# Shaping an antibody against a KH domain-containing protein

The target is a KH domain-containing protein from Bacteria candidate phyla, and the binder is an antibody Fv.

Target sequence: MNKLLDLAKFLISNIVTNKDGLEITIATPQENVAIVNVKADSADIPIIIGKKGIVIRALRSILRIRAPLDNKFIDISIDDGLQHN

Starting Fv: VH: DVQLQESGPSLVKPSQTLSLTCSVTGDSSTSAYWSWIRKFPGNRLEYMGYVAYGGDADYNPSLKSRISITRDTSKNQYYLDLNSVTTEDTATYYCANSNLNYWGQGTLVTVSA VL: DIVLTQSPATLSVTPGNSVSLSCRASQSIDMRLHWYQQKSHESPRLLIKYASILESGIPSRFSGSGSGTDFTLSINSVETEDFGMYFCQQSEDFLGTFGGGTKLEIK

The site spans target helices (S42, P46, I49, R60, R64), strands (V33, I35, F73, D75) and loops around Q30, K52 and L82. Antibody residues always carry VH or VL, while residues without a prefix belong to the target. Numbering is sequential along each chain, with no antibody scheme.

Every structure here, and every gain, loss or tie, is a computed estimate rather than a measurement. Each step mutates the parent, the best design so far.

## VH CDR1 and the two CDR2 loops

Problem 1: VH S31 hydrogen-bonds to the D80 backbone, VH G54 grazes P46, and VL Y50 lies against I35, F73 and D75, hydrogen-bonding to the last. What does VH S31->Y + VH G54->F + VL Y50->V do?

Solution: Predicted binding is greatly reduced, so the starting design stays. The variant cannot be placed reliably on the target. Losing the tyrosine's contacts or crowding in two new rings could be responsible, but their effects cannot be separated.

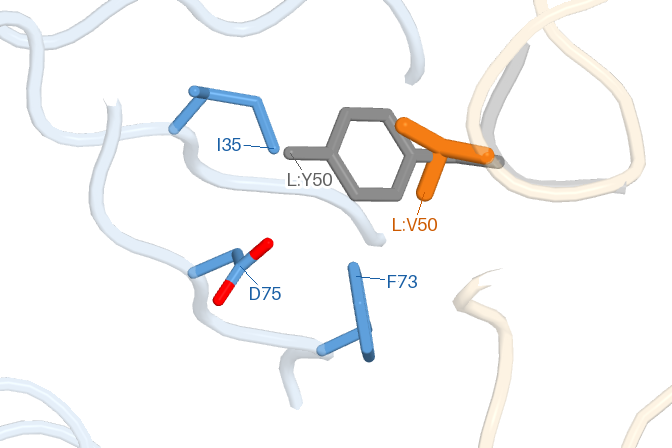
VL Y50->V laid onto the parent's pose near I35, F73 and D75, with the old side chain gray, the new one orange and target residues blue. Throughout, dashed lines are the polar contacts of just the one model drawn; the discussion ignores those that don't recur across predictions.

Problem 2: VH A52 has no steady contact with the target. How does VH A52->L fare?

Solution: Predicted binding is improved, and this becomes the parent. The leucine rests on P46 and I49, probably covering a nonpolar patch beyond alanine's reach. Meanwhile, VL F94 trades contact with K52 for I56.

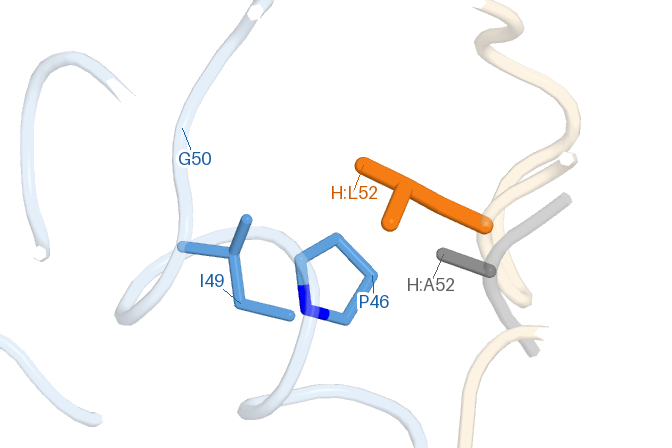
VH A52->L beside P46, I49 and G50.

## The Q30 loop and the I49 patch

Problem 3: VL M31, in CDR1, leans on V33 and F73. What follows from VL M31->Q?

Solution: The parent stays, with predicted binding unchanged. Glutamine keeps F73 but loses V33, which new contacts from VL S52 and VL I53 to Q30 may offset.

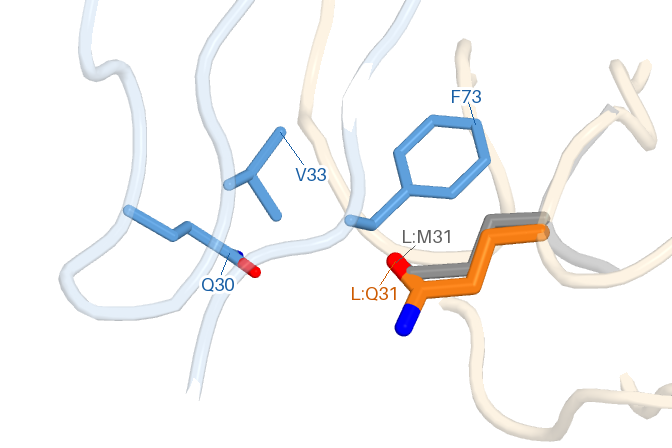
VL M31->Q near Q30, V33 and F73.

Problem 4: VH Y33 sits against I49. In VL CDR2, VL I53 meets P29 and VL E55 brushes H84. What about VH Y33->I + VL I53->V + VL E55->T?

Solution: Predicted binding is unchanged, and none is kept. VH I33 still covers I49, VL V53 touches P29 and Q30, and VL T55 has no steady partner. The smaller side chains seem to preserve enough packing.

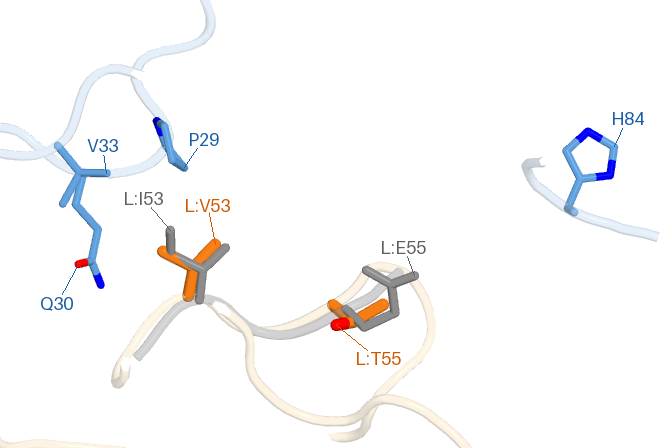
VL I53->V + VL E55->T with P29, Q30, V33 and H84.

## Around target D80

Problem 5: VH N99, in CDR3, lightly touches S77 and I78. What is the effect of VH N99->D?

Solution: It leaves predicted binding unchanged and is dropped. The aspartate puts a negative charge near D80, apparently at little net cost.

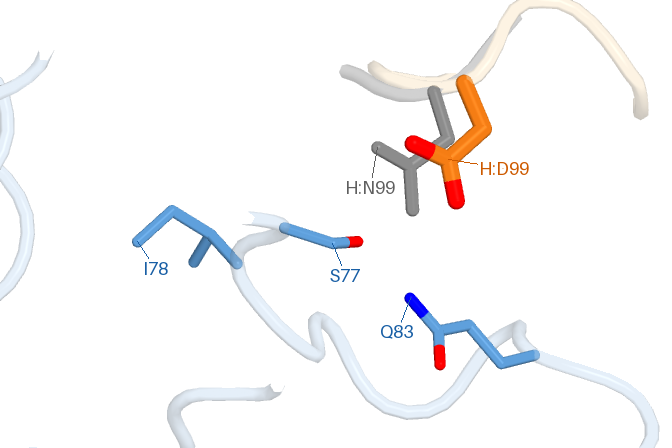
VH N99->D near S77, I78 and Q83.

Problem 6: In the current parent, VH S31 only skims D80. Does VH S31->A matter?

Solution: With predicted binding improved, the alanine is carried forward. It merely brushes S42, but VH W34 now meets L82, VL I53 meets Q30, and the VL S91 backbone hydrogen-bonds to R60. The benefit may be indirect, through a shift in how the Fv sits.

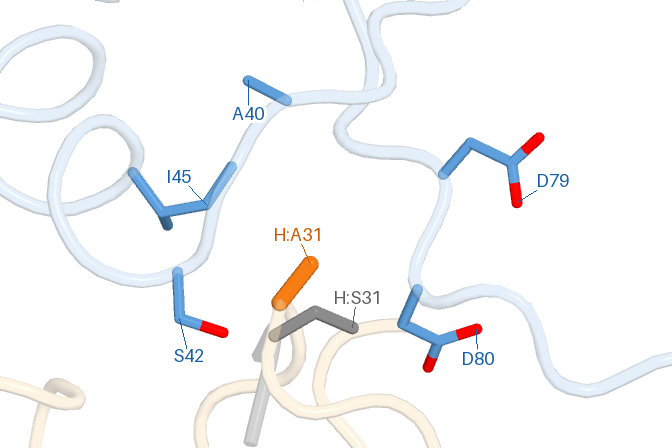
VH S31->A with S42, I45 and D80.

## The P46 patch and the face around F73

Problem 7: VH L52 covers P46 and I49. What happens with VH L52->R?

Solution: Predicted binding is sharply reduced, and leucine stays. Arginine keeps P46 and hydrogen-bonds to the G50 backbone, but loses I49, and the three contacts gained in step 6 vanish. A charged group is probably a poor match for this nonpolar patch.

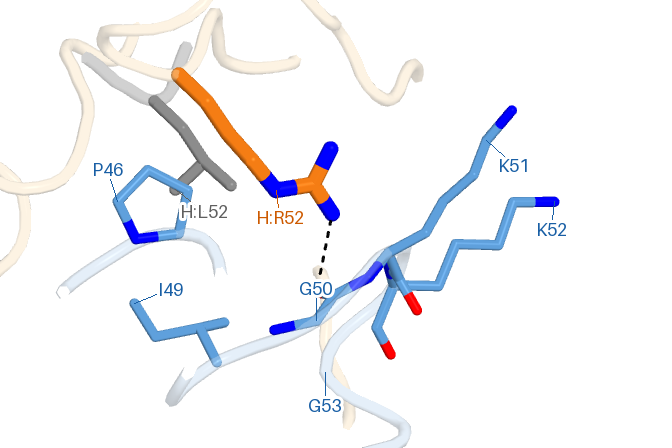
VH L52->R beside P46, I49, G50 and K52.

Problem 8: VL M31 still lies on V33 and F73. How does VL M31->R compare?

Solution: Improved predicted binding makes this the new parent. Arginine keeps both contacts and hydrogen-bonds to Q30, as does the VL S52 backbone. Its long stem likely preserves packing that glutamine loses, while its tip adds a polar partner.

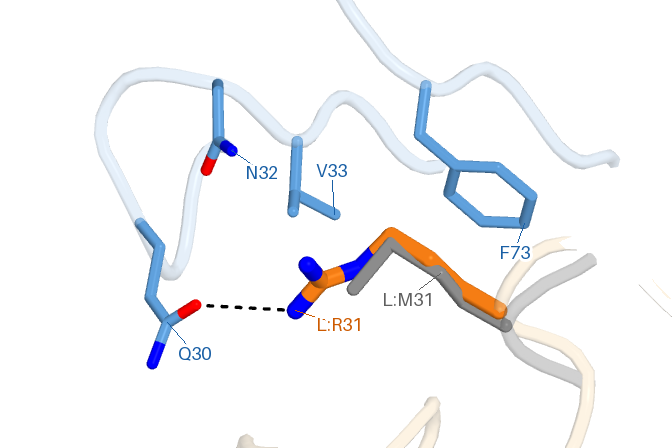
VL M31->R with Q30, N32, V33 and F73.

Problem 9: VL R32 touches R60, F73 and D75, forms a salt bridge with D75 and hydrogen-bonds to the I74 backbone. Its charge lies near the positive R60 and R64. What does VL R32->Y do?

Solution: Predicted binding is unchanged, so the parent stands. Tyrosine retains the packing and backbone bond, and it touches and hydrogen-bonds to R64. Relief from repulsion may roughly balance the lost salt bridge.

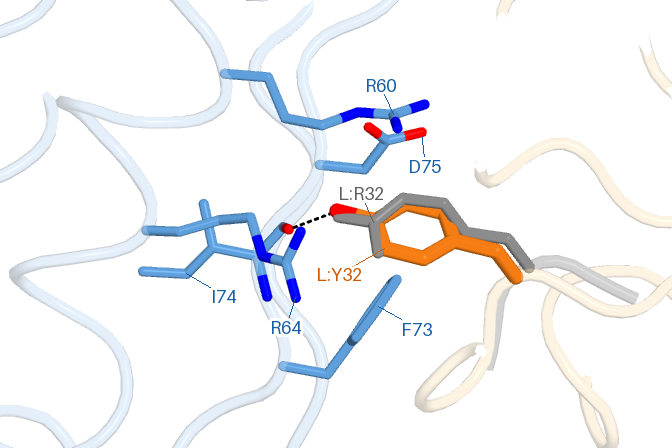
VL R32->Y among R60, R64, F73, I74 and D75.

## The VH rim at S42 and L82

Problem 10: VH L52 contacts P46 and I49, its neighbor VH Y53 contacts S42, and VH Y102 in CDR3 contacts L82. What comes of VH L52->I + VH Y53->T + VH Y102->L?

Solution: Together they leave predicted binding unchanged and are set aside. VH I52 holds the same patch, VH T53 only grazes S42 and P46, and VH L102 meets L82 and H84. Nonpolar coverage survives, and gains and losses elsewhere appear to cancel.

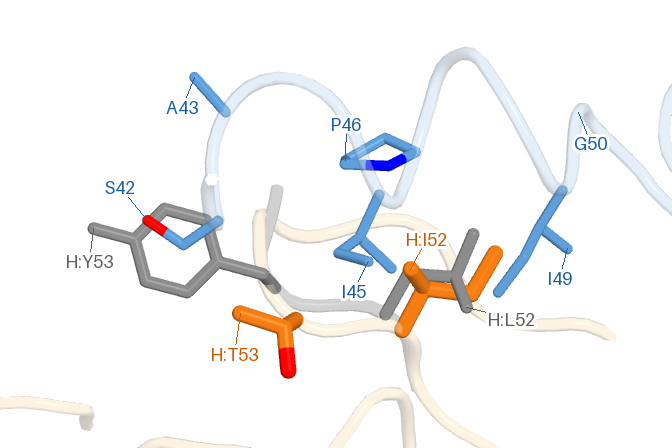
VH L52->I + VH Y53->T near S42, P46 and I49.

Problem 11: VH S28, in CDR1, makes glancing contact with L82. What about VH S28->A?

Solution: Predicted binding is unchanged, and serine remains. Alanine touches L82 just as lightly, suggesting that the hydroxyl contributes little. A new salt bridge from VL E92 to R64 brings no evident gain.

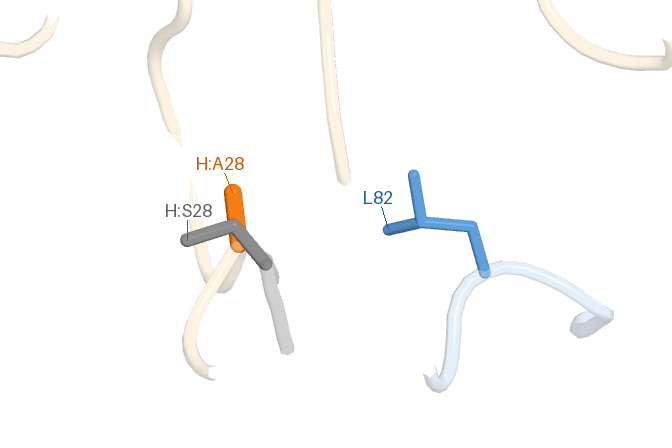
VH S28->A beside L82.

Problem 12: VH T30 skirts A40, D41 and S42. Does VH T30->S make a difference?

Solution: The parent is retained, as predicted binding is unchanged. Serine makes no steady contact, so threonine's faint ones probably count for little.

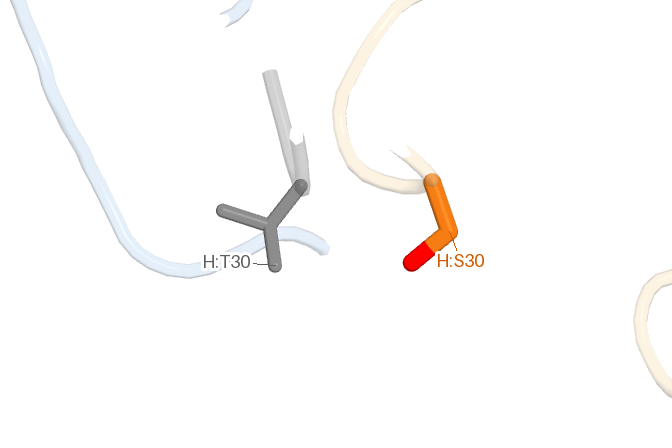
VH T30->S, with the parent laid onto the new pose and no target residue close enough to draw.

Problem 13: VH Y53 rests on S42. How does VH Y53->S fare?

Solution: Predicted binding is unchanged, and tyrosine stays. Serine only brushes S42 and P46, which suggests that the ring is dispensable here.

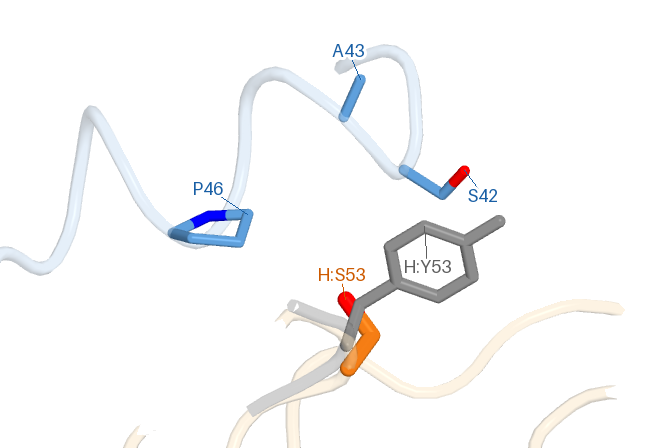
VH Y53->S near S42, A43 and P46.

## The R60 helix and the L82 loop

Problem 14: VL E92, in CDR3, engages R60 through a salt bridge and a hydrogen bond from its own backbone. What does VL E92->W do?

Solution: Predicted binding is reduced, and the mutation is discarded. Tryptophan scarcely reaches R60, and the hydrogen bonds from VL S91 to R60 and VL R32 to I74 disappear. The glutamate likely anchors a wider polar network.

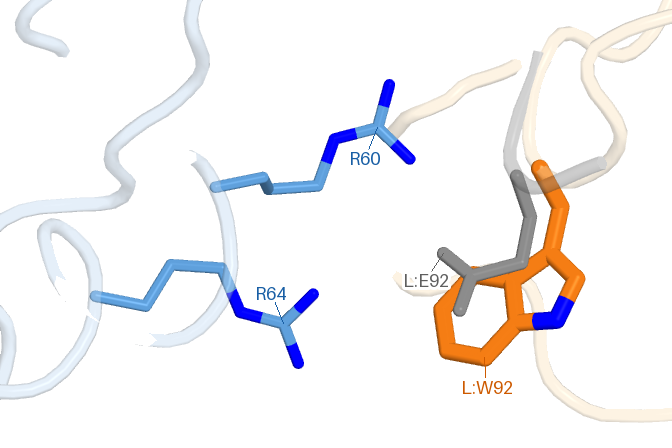
VL E92->W beside R60 and R64.

Problem 15: VH D27, in CDR1, is in faint contact with L82 and Q83. What follows from VH D27->I?

Solution: With predicted binding unchanged, the parent stays. Isoleucine does settle against L82, but several VH residues already cover that leucine, so another may add little.

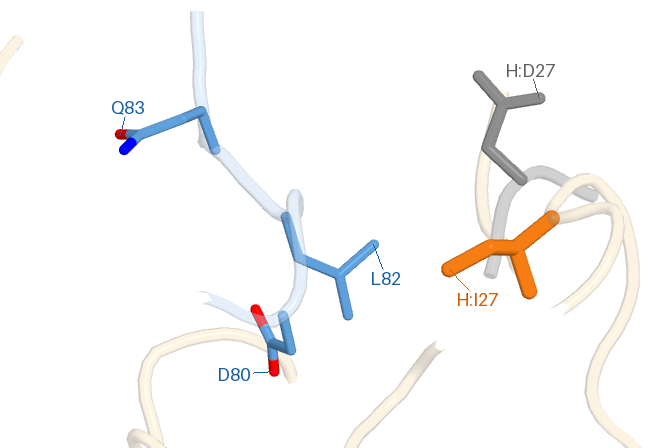
VH D27->I near D80, L82 and Q83.

Problem 16: VH A57 in CDR2 and VL G96 in CDR3 have no steady target contacts, while VL R32 still engages R60, F73, I74 and D75. What happens with VH A57->T + VL R32->Y + VL G96->P?

Solution: Predicted binding is improved, and all three are kept. VL Y32 makes the same contacts as in step 9. VL F94 gains R57, and VL I53 picks up V33 as VL R31 releases it.

The tyrosine alone is neutral, so one or both companions seem to matter, although neither has a steady target contact. Proline might stiffen VL CDR3, but the contacts do not establish the cause.

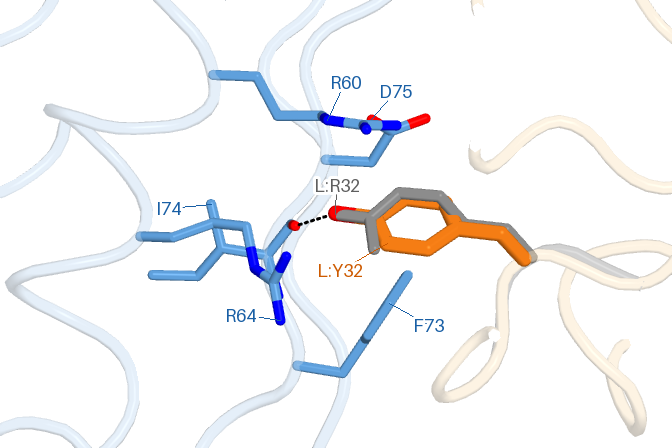
VL R32->Y in the triple mutant, with R60, R64, F73, I74 and D75.

## What this target wants

The best design carries VH S31->A + VH A52->L + VH A57->T + VL M31->R + VL R32->Y + VL G96->P. Its predicted binding is greatly improved over the start, and its interface is modelled with confidence.

Final Fv: VH: DVQLQESGPSLVKPSQTLSLTCSVTGDSSTAAYWSWIRKFPGNRLEYMGYVLYGGDTDYNPSLKSRISITRDTSKNQYYLDLNSVTTEDTATYYCANSNLNYWGQGTLVTVSA VL: DIVLTQSPATLSVTPGNSVSLSCRASQSIDRYLHWYQQKSHESPRLLIKYASILESGIPSRFSGSGSGTDFTLSINSVETEDFGMYFCQQSEDFLPTFGGGTKLEIK

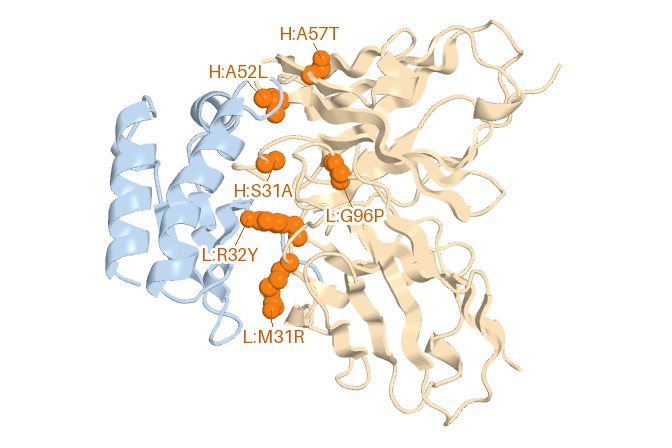
The final complex, with the target pale blue, the binder pale orange and side chains that differ from the start as orange spheres.

The predictions favor a branched nonpolar side chain at VH 52 to cover P46 and I49, a small alanine at VH 31, and an arginine at VL 31 that reaches both F73 and Q30. They also favor keeping the acid at VL 92 opposite R60. Tyrosine at VL 32 comes out ahead only in the combination with VH T57 and VL P96.

Other contacts support the modelled interface without being tested alone. Aromatic VL Y50 covers I35, F73 and D75, VL F94 covers I49 and I56, acidic VH D58 pairs with K52, and polar VH N97 hydrogen-bonds to D80. The substitutions tried at VH 27, 28, 30 and 53 make little difference.

The predictions argue against arginine at VH 52, tryptophan in place of the VL 92 acid, and adding rings at VH 31 and VH 54 while removing the one at VL 50.